# Interface mutations in a minibinder against a Eubacteriales amino acid-binding protein

The target was an amino acid-binding protein from Eubacteriales.

Target sequence: MIAQISIFAENRKGAMRKLTDVLGNAGIDIIALVTNDSAEFGIVRMIVSDPALAEKRLAQSGYMVHKDLVMAVDLEDRPGGLNRLLASIDESNTNIDYLYISYDRALSVPIAVIHSGDLEELEQCLKNQGYHVRSTGNFI

Starting binder sequence: RRRRRRRSRSDESARKAFLKAMFILVKFIVKEPLSKEEFKEAAKKEVGDSPDPRVLDFLLQLYDFVKDDREFAKDVLEWLKKKLEELER

In silico complex, binder last:
């Protein structure tokens, strides 16, 4: 399991730049980012180099921010890697809320980031199938 | 332009209605734990039986945002309350 930062914010002009300025001024690298928006609001989810500092600095800047646990699993860097992972998840009889792709630059490894209510069950299932599931601090 | 002014008023009205729905739904979570299915049913009552799928999906994302930390849910509830007060004046 690794930490994800979730931020609730209004969709206003320049909102993403202001948010990323807070992280950049703190020396925090953004490794992955995904958004889910309505017309007026958004939830921004990130994997960052220092989640504890990011949460602290974003909260000090007035953002509604929360740290979540997510699963990060290494993908084969060849055609079909994601499809095979999705087939394995289907076999686990677990549900996922969402999935997105990131990349470990140091190891040149694609990463699937997964949020689920069944993370412990999903993690065990994927490890039993031979997947490498990342722990806190291993993703940077 | 008249169409643009109408859309601005429609956007403000929709924003207020959406803020109200989020406030009510987060208030339920603060009061007692809800399952995802209980929350989904409550959300449909607030935004209609056949909502835009993106609206329901966002509300489910809001559920995931607050469901595991009641003190954080209280902070989100207070933030929503302040935003509603800004609109109602």
């Amino acid at each position: 399991m690794i930490a994800q930062i979730s931020i609730f914010a209004e969709n206003r002009k320049g909102a993403m730049r202001k948010l990323t300025d807070v992280l950049g001024n703190a020396g925090i690298d953004i490794i992955a980012l995904v958004t889910n928006d309505s017309a007026e609001f958004g939830i921004v989810r990130m994997i960052v180099s220092d989640p504890a500092l990011a949460e602290k600095r974003l909260a000090q800047s007035g953002y509604m921010v929360h740290k979540d646990l997510v699963m990060a699993v290494d993908l084969e860097d060849r055609p079909g890697g994601l499809n095979r992972l999705l087939a394995s998840i289907d076999e686990s009889n677990t549900n996922i809320d969402y999935l997105y792709i990131s990349y470990d630059r140091a190891l040149s490894v694609p990463i699937a980031v997964i949020h689920s209510g069944d993370l412990e069950e999903l993690e065990q299932c994927l490890k039993n199938q031979g997947y490498h599931v990342r722990s806190t601090g291993n993703f940077i | 332009r008249r169409r643009r002014r109408r859309r601005s008023r429609s956007d403000e009205s929709a924003r207020k209605a959406f803020l109200k729905a989020m406030f009510i739904l987060v208030k339920f979570i603060v009061k007692e734990p809800l399952s995802k299915e209980e929350f989904k049913e409550a959300a449909k009552k607030e935004v209609g039986d056949s909502p835009d799928p993106r609206v329901l999906d966002f509300l489910l994302q809001l559920y995931d945002f607050v469901k595991d930390d009641r003190e954080f849910a209280k902070d989100v509830l207070e933030w929503l309350k302040k935003k509603l007060e800004e609109l109602e004046r």

All structures and binding effects here are model predictions, and experiments might show otherwise.

## Contacts along the target's strands

Trial 1 combined the binder mutations Arg15Lys, Phe58Tyr and Leu80Lys. Arg15 had formed salt bridges with target Glu10 and Glu40, Phe58 had covered target Phe8 and much of the Asn36–Ile43 segment, and Leu80 had grazed Phe8. Predicted affinity fell sharply from that of the starting design, which remained the working design. No reliable complex emerged, so contacts could not explain the loss.

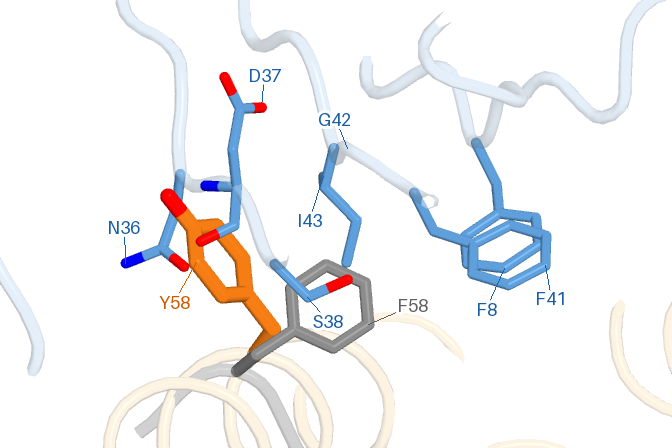
Phe58Tyr overlaid on the earlier pose (old side chain gray, new orange), with target residues including Phe8, Phe41 and Ile43 in blue. Dashes in these pictures mark polar contacts in a single prediction; the text counts only contacts that most of the models share.

Trial 2 introduced Gln61Val and Phe72Met. Gln61 had hydrogen-bonded to target Arg45, while Phe72 had rested on target Met64, Val65 and His66. Modelled affinity diminished. Val61 touched target Asn36 and Ile43 without bonding to Arg45, and Met72 missed His66; either loss could have contributed.

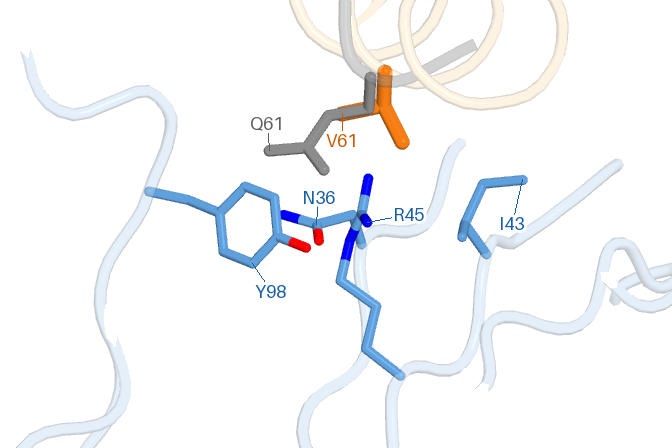
Gln61Val beside target Asn36, Ile43, Arg45 and Tyr98.

Trial 3 paired Gln61His, at the same Arg45 contact, with Phe65Met, where the ring had lain on target Ser6, Ile7, Phe8 and Ile43. Binding was expected to be stronger, and both mutations entered the working design. His61 hydrogen-bonded to target Asn36 and Arg45 and touched Tyr98, while Met65 kept the old contacts and added target His66. An imidazole offering both hydrogen bonds and a flat face plausibly helped, as might methionine's flexibility.

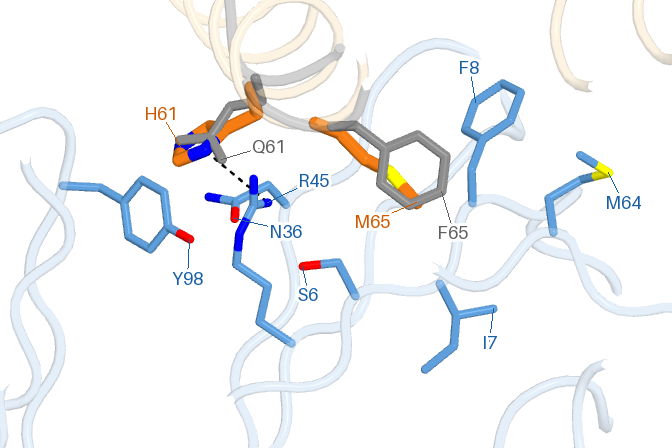
Gln61His and Phe65Met near target Phe8, Asn36, Arg45 and Tyr98.

Trial 4 tested Phe72Leu and Lys83Arg. Phe72 had spanned target Met64–His66, and Lys83 had formed a salt bridge with target Glu10. Computed affinity dropped far below that of the working design. The binder could not be placed with confidence, leaving the cause unresolved.

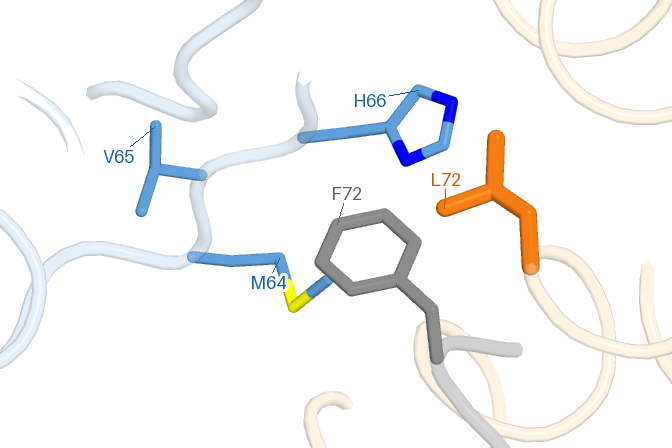
Phe72Leu with target Met64, Val65 and His66.

## Target Asp97 and the Phe8–Phe41 patch

Trial 5 combined Phe18Met, Val55Ala and Asp64His. Phe18 had contacted target Ser38, Ala39 and Phe41, Val55 had brushed Ser38, and Asp64 had sat against target Asp97. Predicted affinity improved greatly, and all three were carried forward. His64 still met Asp97, Met18 kept only Phe41, and binder Asp52 and Arg54 engaged Ala39 and Ser38, respectively. Relief of repulsion between the aspartates was a likely contributor, although it was not tested alone.

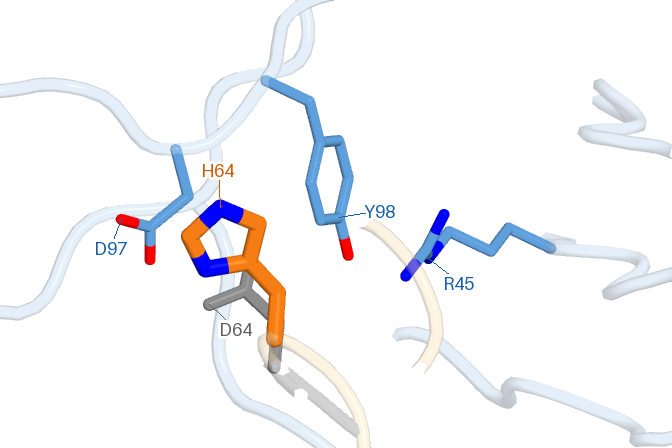
Asp64His beside target Arg45, Asp97 and Tyr98.

Trial 6 introduced Leu62Tyr and Val76Met. Leu62 had touched target Phe8 and Ile43, and Val76 had scarcely reached target Met64. Binding was expected to be about as strong as before, and neither was kept. Met76 settled against Met64 while Tyr62 largely lost contact, so the effects may have been small or offsetting.

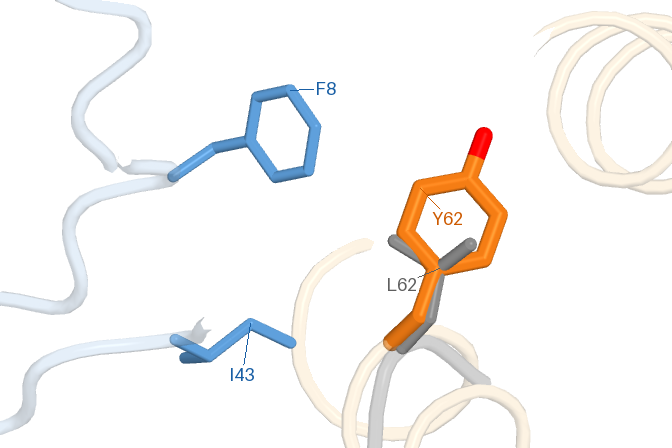
Leu62Tyr near target Phe8 and Ile43.

Trial 7 tested Phe58Ile and His64Asn. Phe58 had lain against target Phe8, Asp37, Ser38 and Phe41–Ile43, and His64 against target Asp97. Modelled affinity decreased steeply. Ile58 missed target Gly42 and Ile43, Asn64 hardly reached Asp97, and binder His61 lost its backbone hydrogen bond with target Arg45. The smaller side chains probably loosened the fit of the binder's third helix.

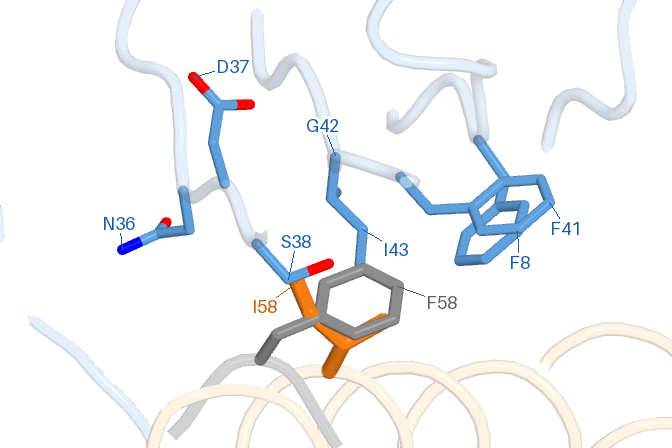
Phe58Ile with target Phe8, Phe41, Gly42 and Ile43.

Trial 8 paired Arg4Tyr, in a loop lacking stable target contact, with Val76Met, at the fringe of target Met64. Predicted affinity was essentially retained, and the working design stood. Met76 reached target Phe8 and Met64, but this extra nonpolar contact apparently added little.

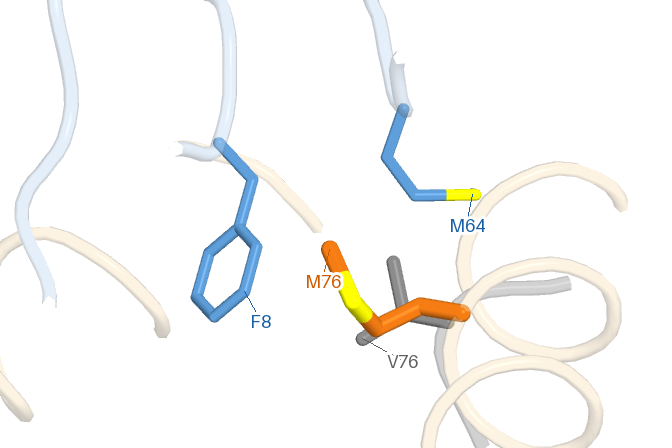
Val76Met beside target Phe8 and Met64.

Trial 9 combined Ala14Ser, Lys16Ile and Met22Leu. Ala14 had grazed target Glu40, Lys16 had lacked a lasting partner, and Met22 had touched target Phe8 and Phe41. The prediction was weaker binding. Ser14 gained a hydrogen bond to Glu40 and Leu22 kept both aromatic neighbours, so the contacts did not explain the decline.

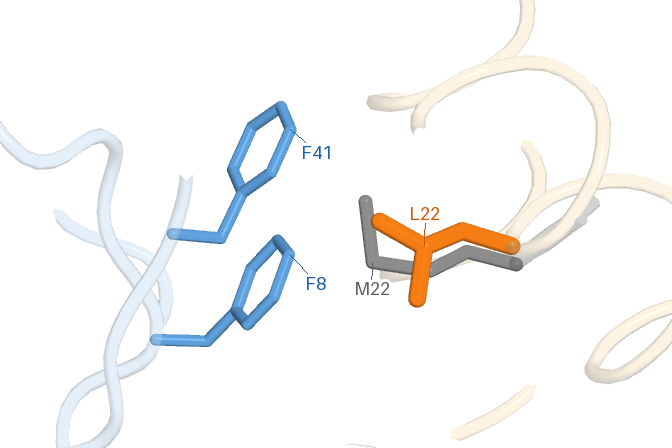
Met22Leu near target Phe8 and Phe41.

## The target's Ser38–Glu40 loop and its surroundings

Trial 10 introduced Asp11Glu, Arg15Ile and Phe58Leu. Asp11 had lain outside the interface, Arg15 had paired with target Glu10 and touched Glu40 and Phe41, and Phe58 had occupied its site beside target Phe8. Computed affinity fell markedly. Ile15 retained only Glu40, and Leu58 lost target Phe8 and Asp37. Removing a long cationic side chain and a broad ring could each have been costly.

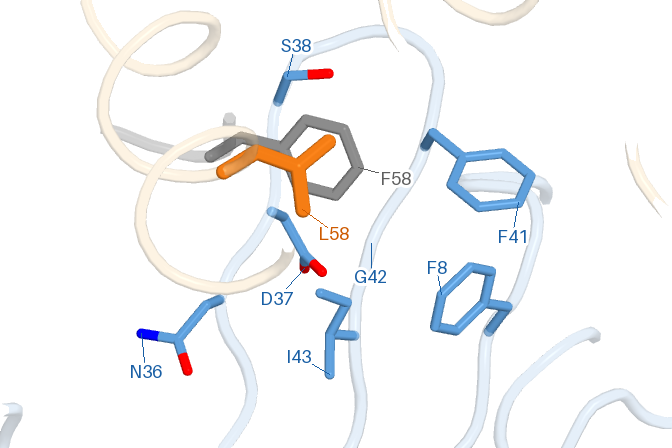
Phe58Leu with target Phe8, Asp37, Ser38 and Phe41.

Trial 11 tested Arg15Pro, Arg54Tyr and Phe72Met. Their original target partners had included Glu10, Ser38 and Met64–His66, respectively. Predicted affinity was greatly diminished. The Glu10 salt bridge disappeared, Tyr54 only skimmed the target, and Met72 missed target Val65. Proline, lacking a backbone amide hydrogen, may also have disturbed the binder's first helix.

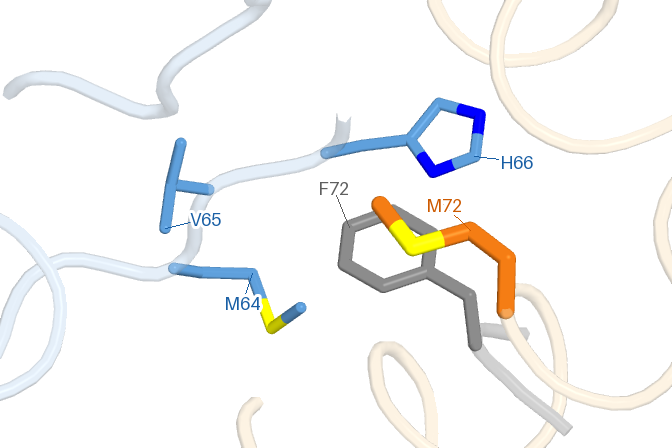
Phe72Met beside target Met64, Val65 and His66.

Trial 12 paired Asp52Met with His61Tyr. Asp52 had hydrogen-bonded to the backbone of target Ala39, and His61 to target Asn36 and Arg45. Binding was expected to be much weaker. Of those bonds, only that to Asn36 survived. Methionine could not replace the carboxylate as an acceptor, and tyrosine was probably too long to reproduce histidine's geometry.

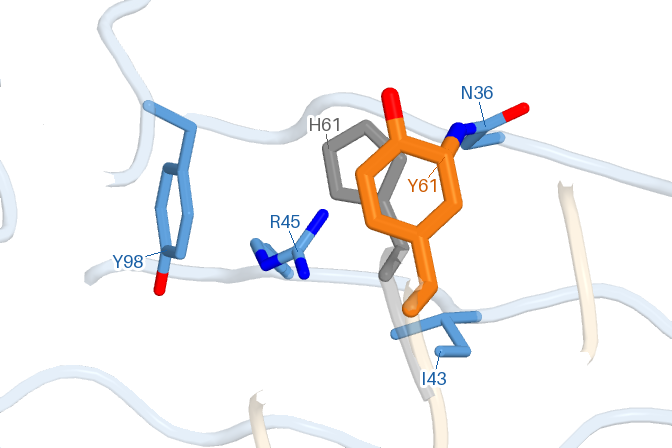
His61Tyr near target Asn36, Ile43, Arg45 and Tyr98.

## The surfaces around target Met64 and Glu10

Trial 13 combined Val76Met and Trp79Tyr. Val76 had only brushed target Met64, whereas Trp79 had rested on both Met64 and target Phe8. Modelled affinity increased, and both mutations joined the working design. Met76 and Tyr79 each contacted Phe8 and Met64. Since earlier variants containing Val76Met had been neutral, the smaller ring may have helped alone or by making room for methionine.

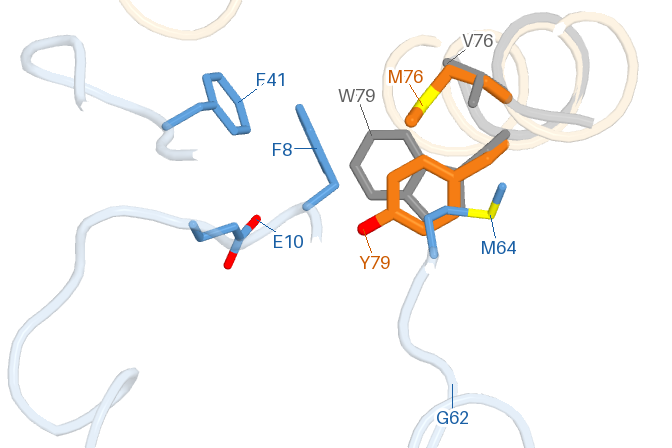
Val76Met and Trp79Tyr with target Phe8, Glu10, Phe41 and Met64.

Trial 14 introduced Glu12Arg, away from the interface, and Leu80Phe, where leucine had grazed target Phe8. Predicted affinity held roughly level, and neither was adopted. Binder Phe80 and Phe58 both gained contact with Phe8, suggesting that further packing there offered little.

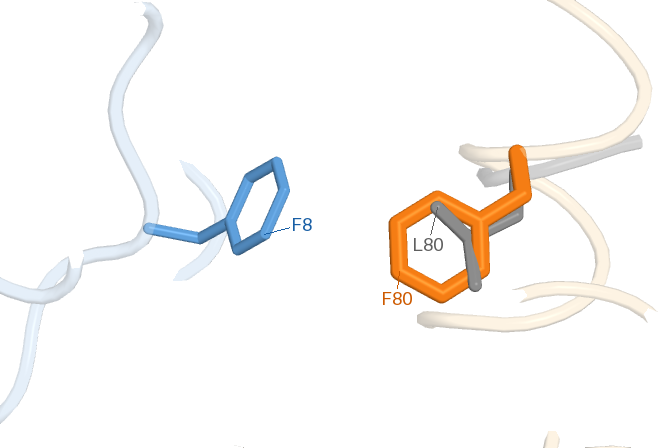
Leu80Phe beside target Phe8.

Trial 15 tested Arg15Leu, Phe28Lys and Glu78Ala. Only Arg15 had steadily engaged the target, at Glu10 and Phe41, close to the like charge of target Arg12. There was reason to expect weaker binding. Leu15 touched target Glu10 and Glu40 but offered no complementary charge and left Phe41. This may have mattered, though the other mutations could have acted through the binder's fold.

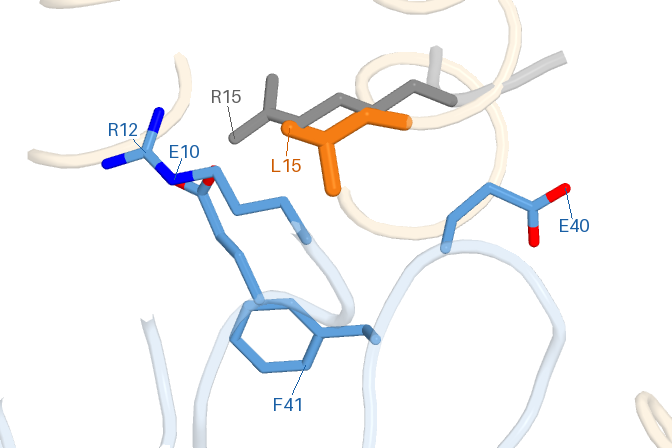
Arg15Leu near target Glu10, Arg12, Glu40 and Phe41.

Trial 16 paired Arg15Ile with Phe72Leu, replacing residues that had met target Glu10 and Phe41, and target Met64–His66, respectively. Computed affinity decreased sharply. Ile15 contacted only target Glu40, Leu72 lost target Val65, and binder Lys67 lost its salt bridge to target Asp97. The shorter side chains seemed unable to span either site.

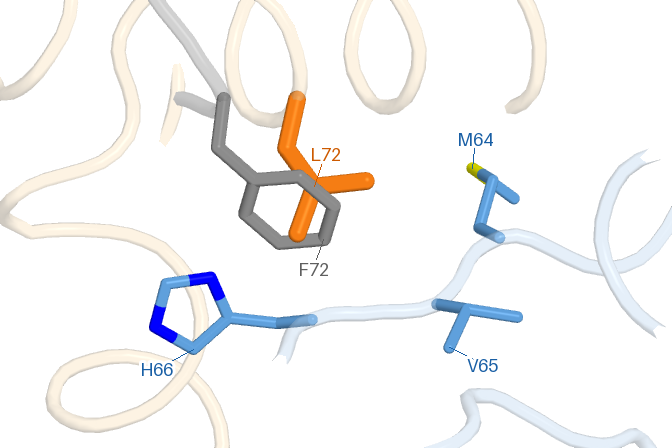
Phe72Leu near target Met64, Val65 and His66.

Trial 17 combined Arg7Leu and Asp75Glu. Arg7 had made no persistent target contact, and Asp75 had just reached target Met64. Predicted affinity was about the same, and neither was kept. Both positions stayed peripheral. Binder Arg15 lost its salt bridge to target Glu10, suggesting that this bond alone did not account for the apparent preference for arginine.

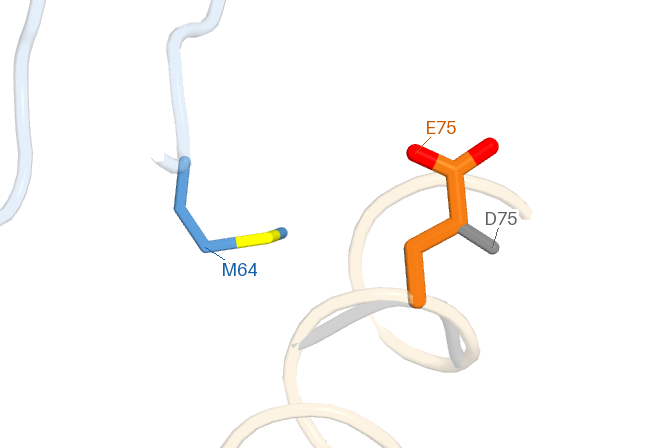
Asp75Glu beside target Met64.

## The interface as a whole

The best design was that of trial 13, carrying Phe18Met, Val55Ala, Gln61His, Asp64His, Phe65Met, Val76Met and Trp79Tyr. It was predicted to bind far better than the starting design, through a confidently modelled interface.

Final binder sequence: RRRRRRRSRSDESARKAMLKAMFILVKFIVKEPLSKEEFKEAAKKEVGDSPDPRALDFLLHLYHMVKDDREFAKDMLEYLKKKLEELER

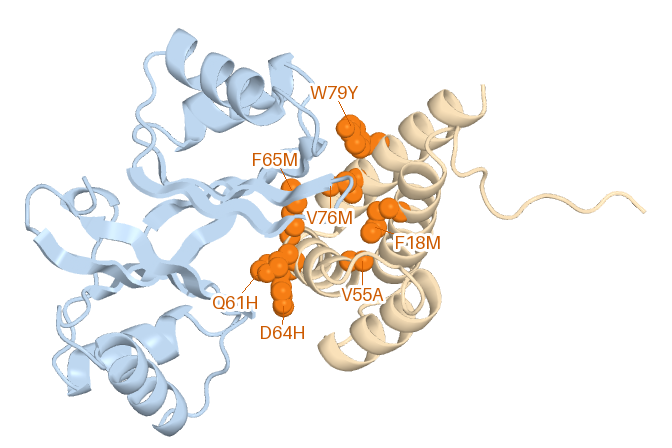
The final complex, with the target pale blue, the binder pale orange and side chains differing from the start as orange spheres.

The predictions favored a binder that covered target Phe8, Phe41, Ile43 and Met64 with aromatic and flexible nonpolar side chains. Binder Phe58 and Phe72 supplied broad rings, supported by Leu19, Leu62, Tyr79 and methionines at 18, 22, 65 and 76. At the polar margins, they favored binder His61 bonding to target Asn36 and Arg45, Asp52 accepting a backbone hydrogen bond from target Ala39, Arg15 reaching target Glu10 and Phe41, and His64 and Lys67 facing target Asp97.

The predictions argued against replacing binder Arg15, Phe58 or Phe72, giving up the hydrogen bonds at 52 and 61, or placing an acid at 64. Added contact alone did not reliably raise predicted affinity. Because every trial changed several residues, these preferences remain inferences, best supported where different combinations agreed.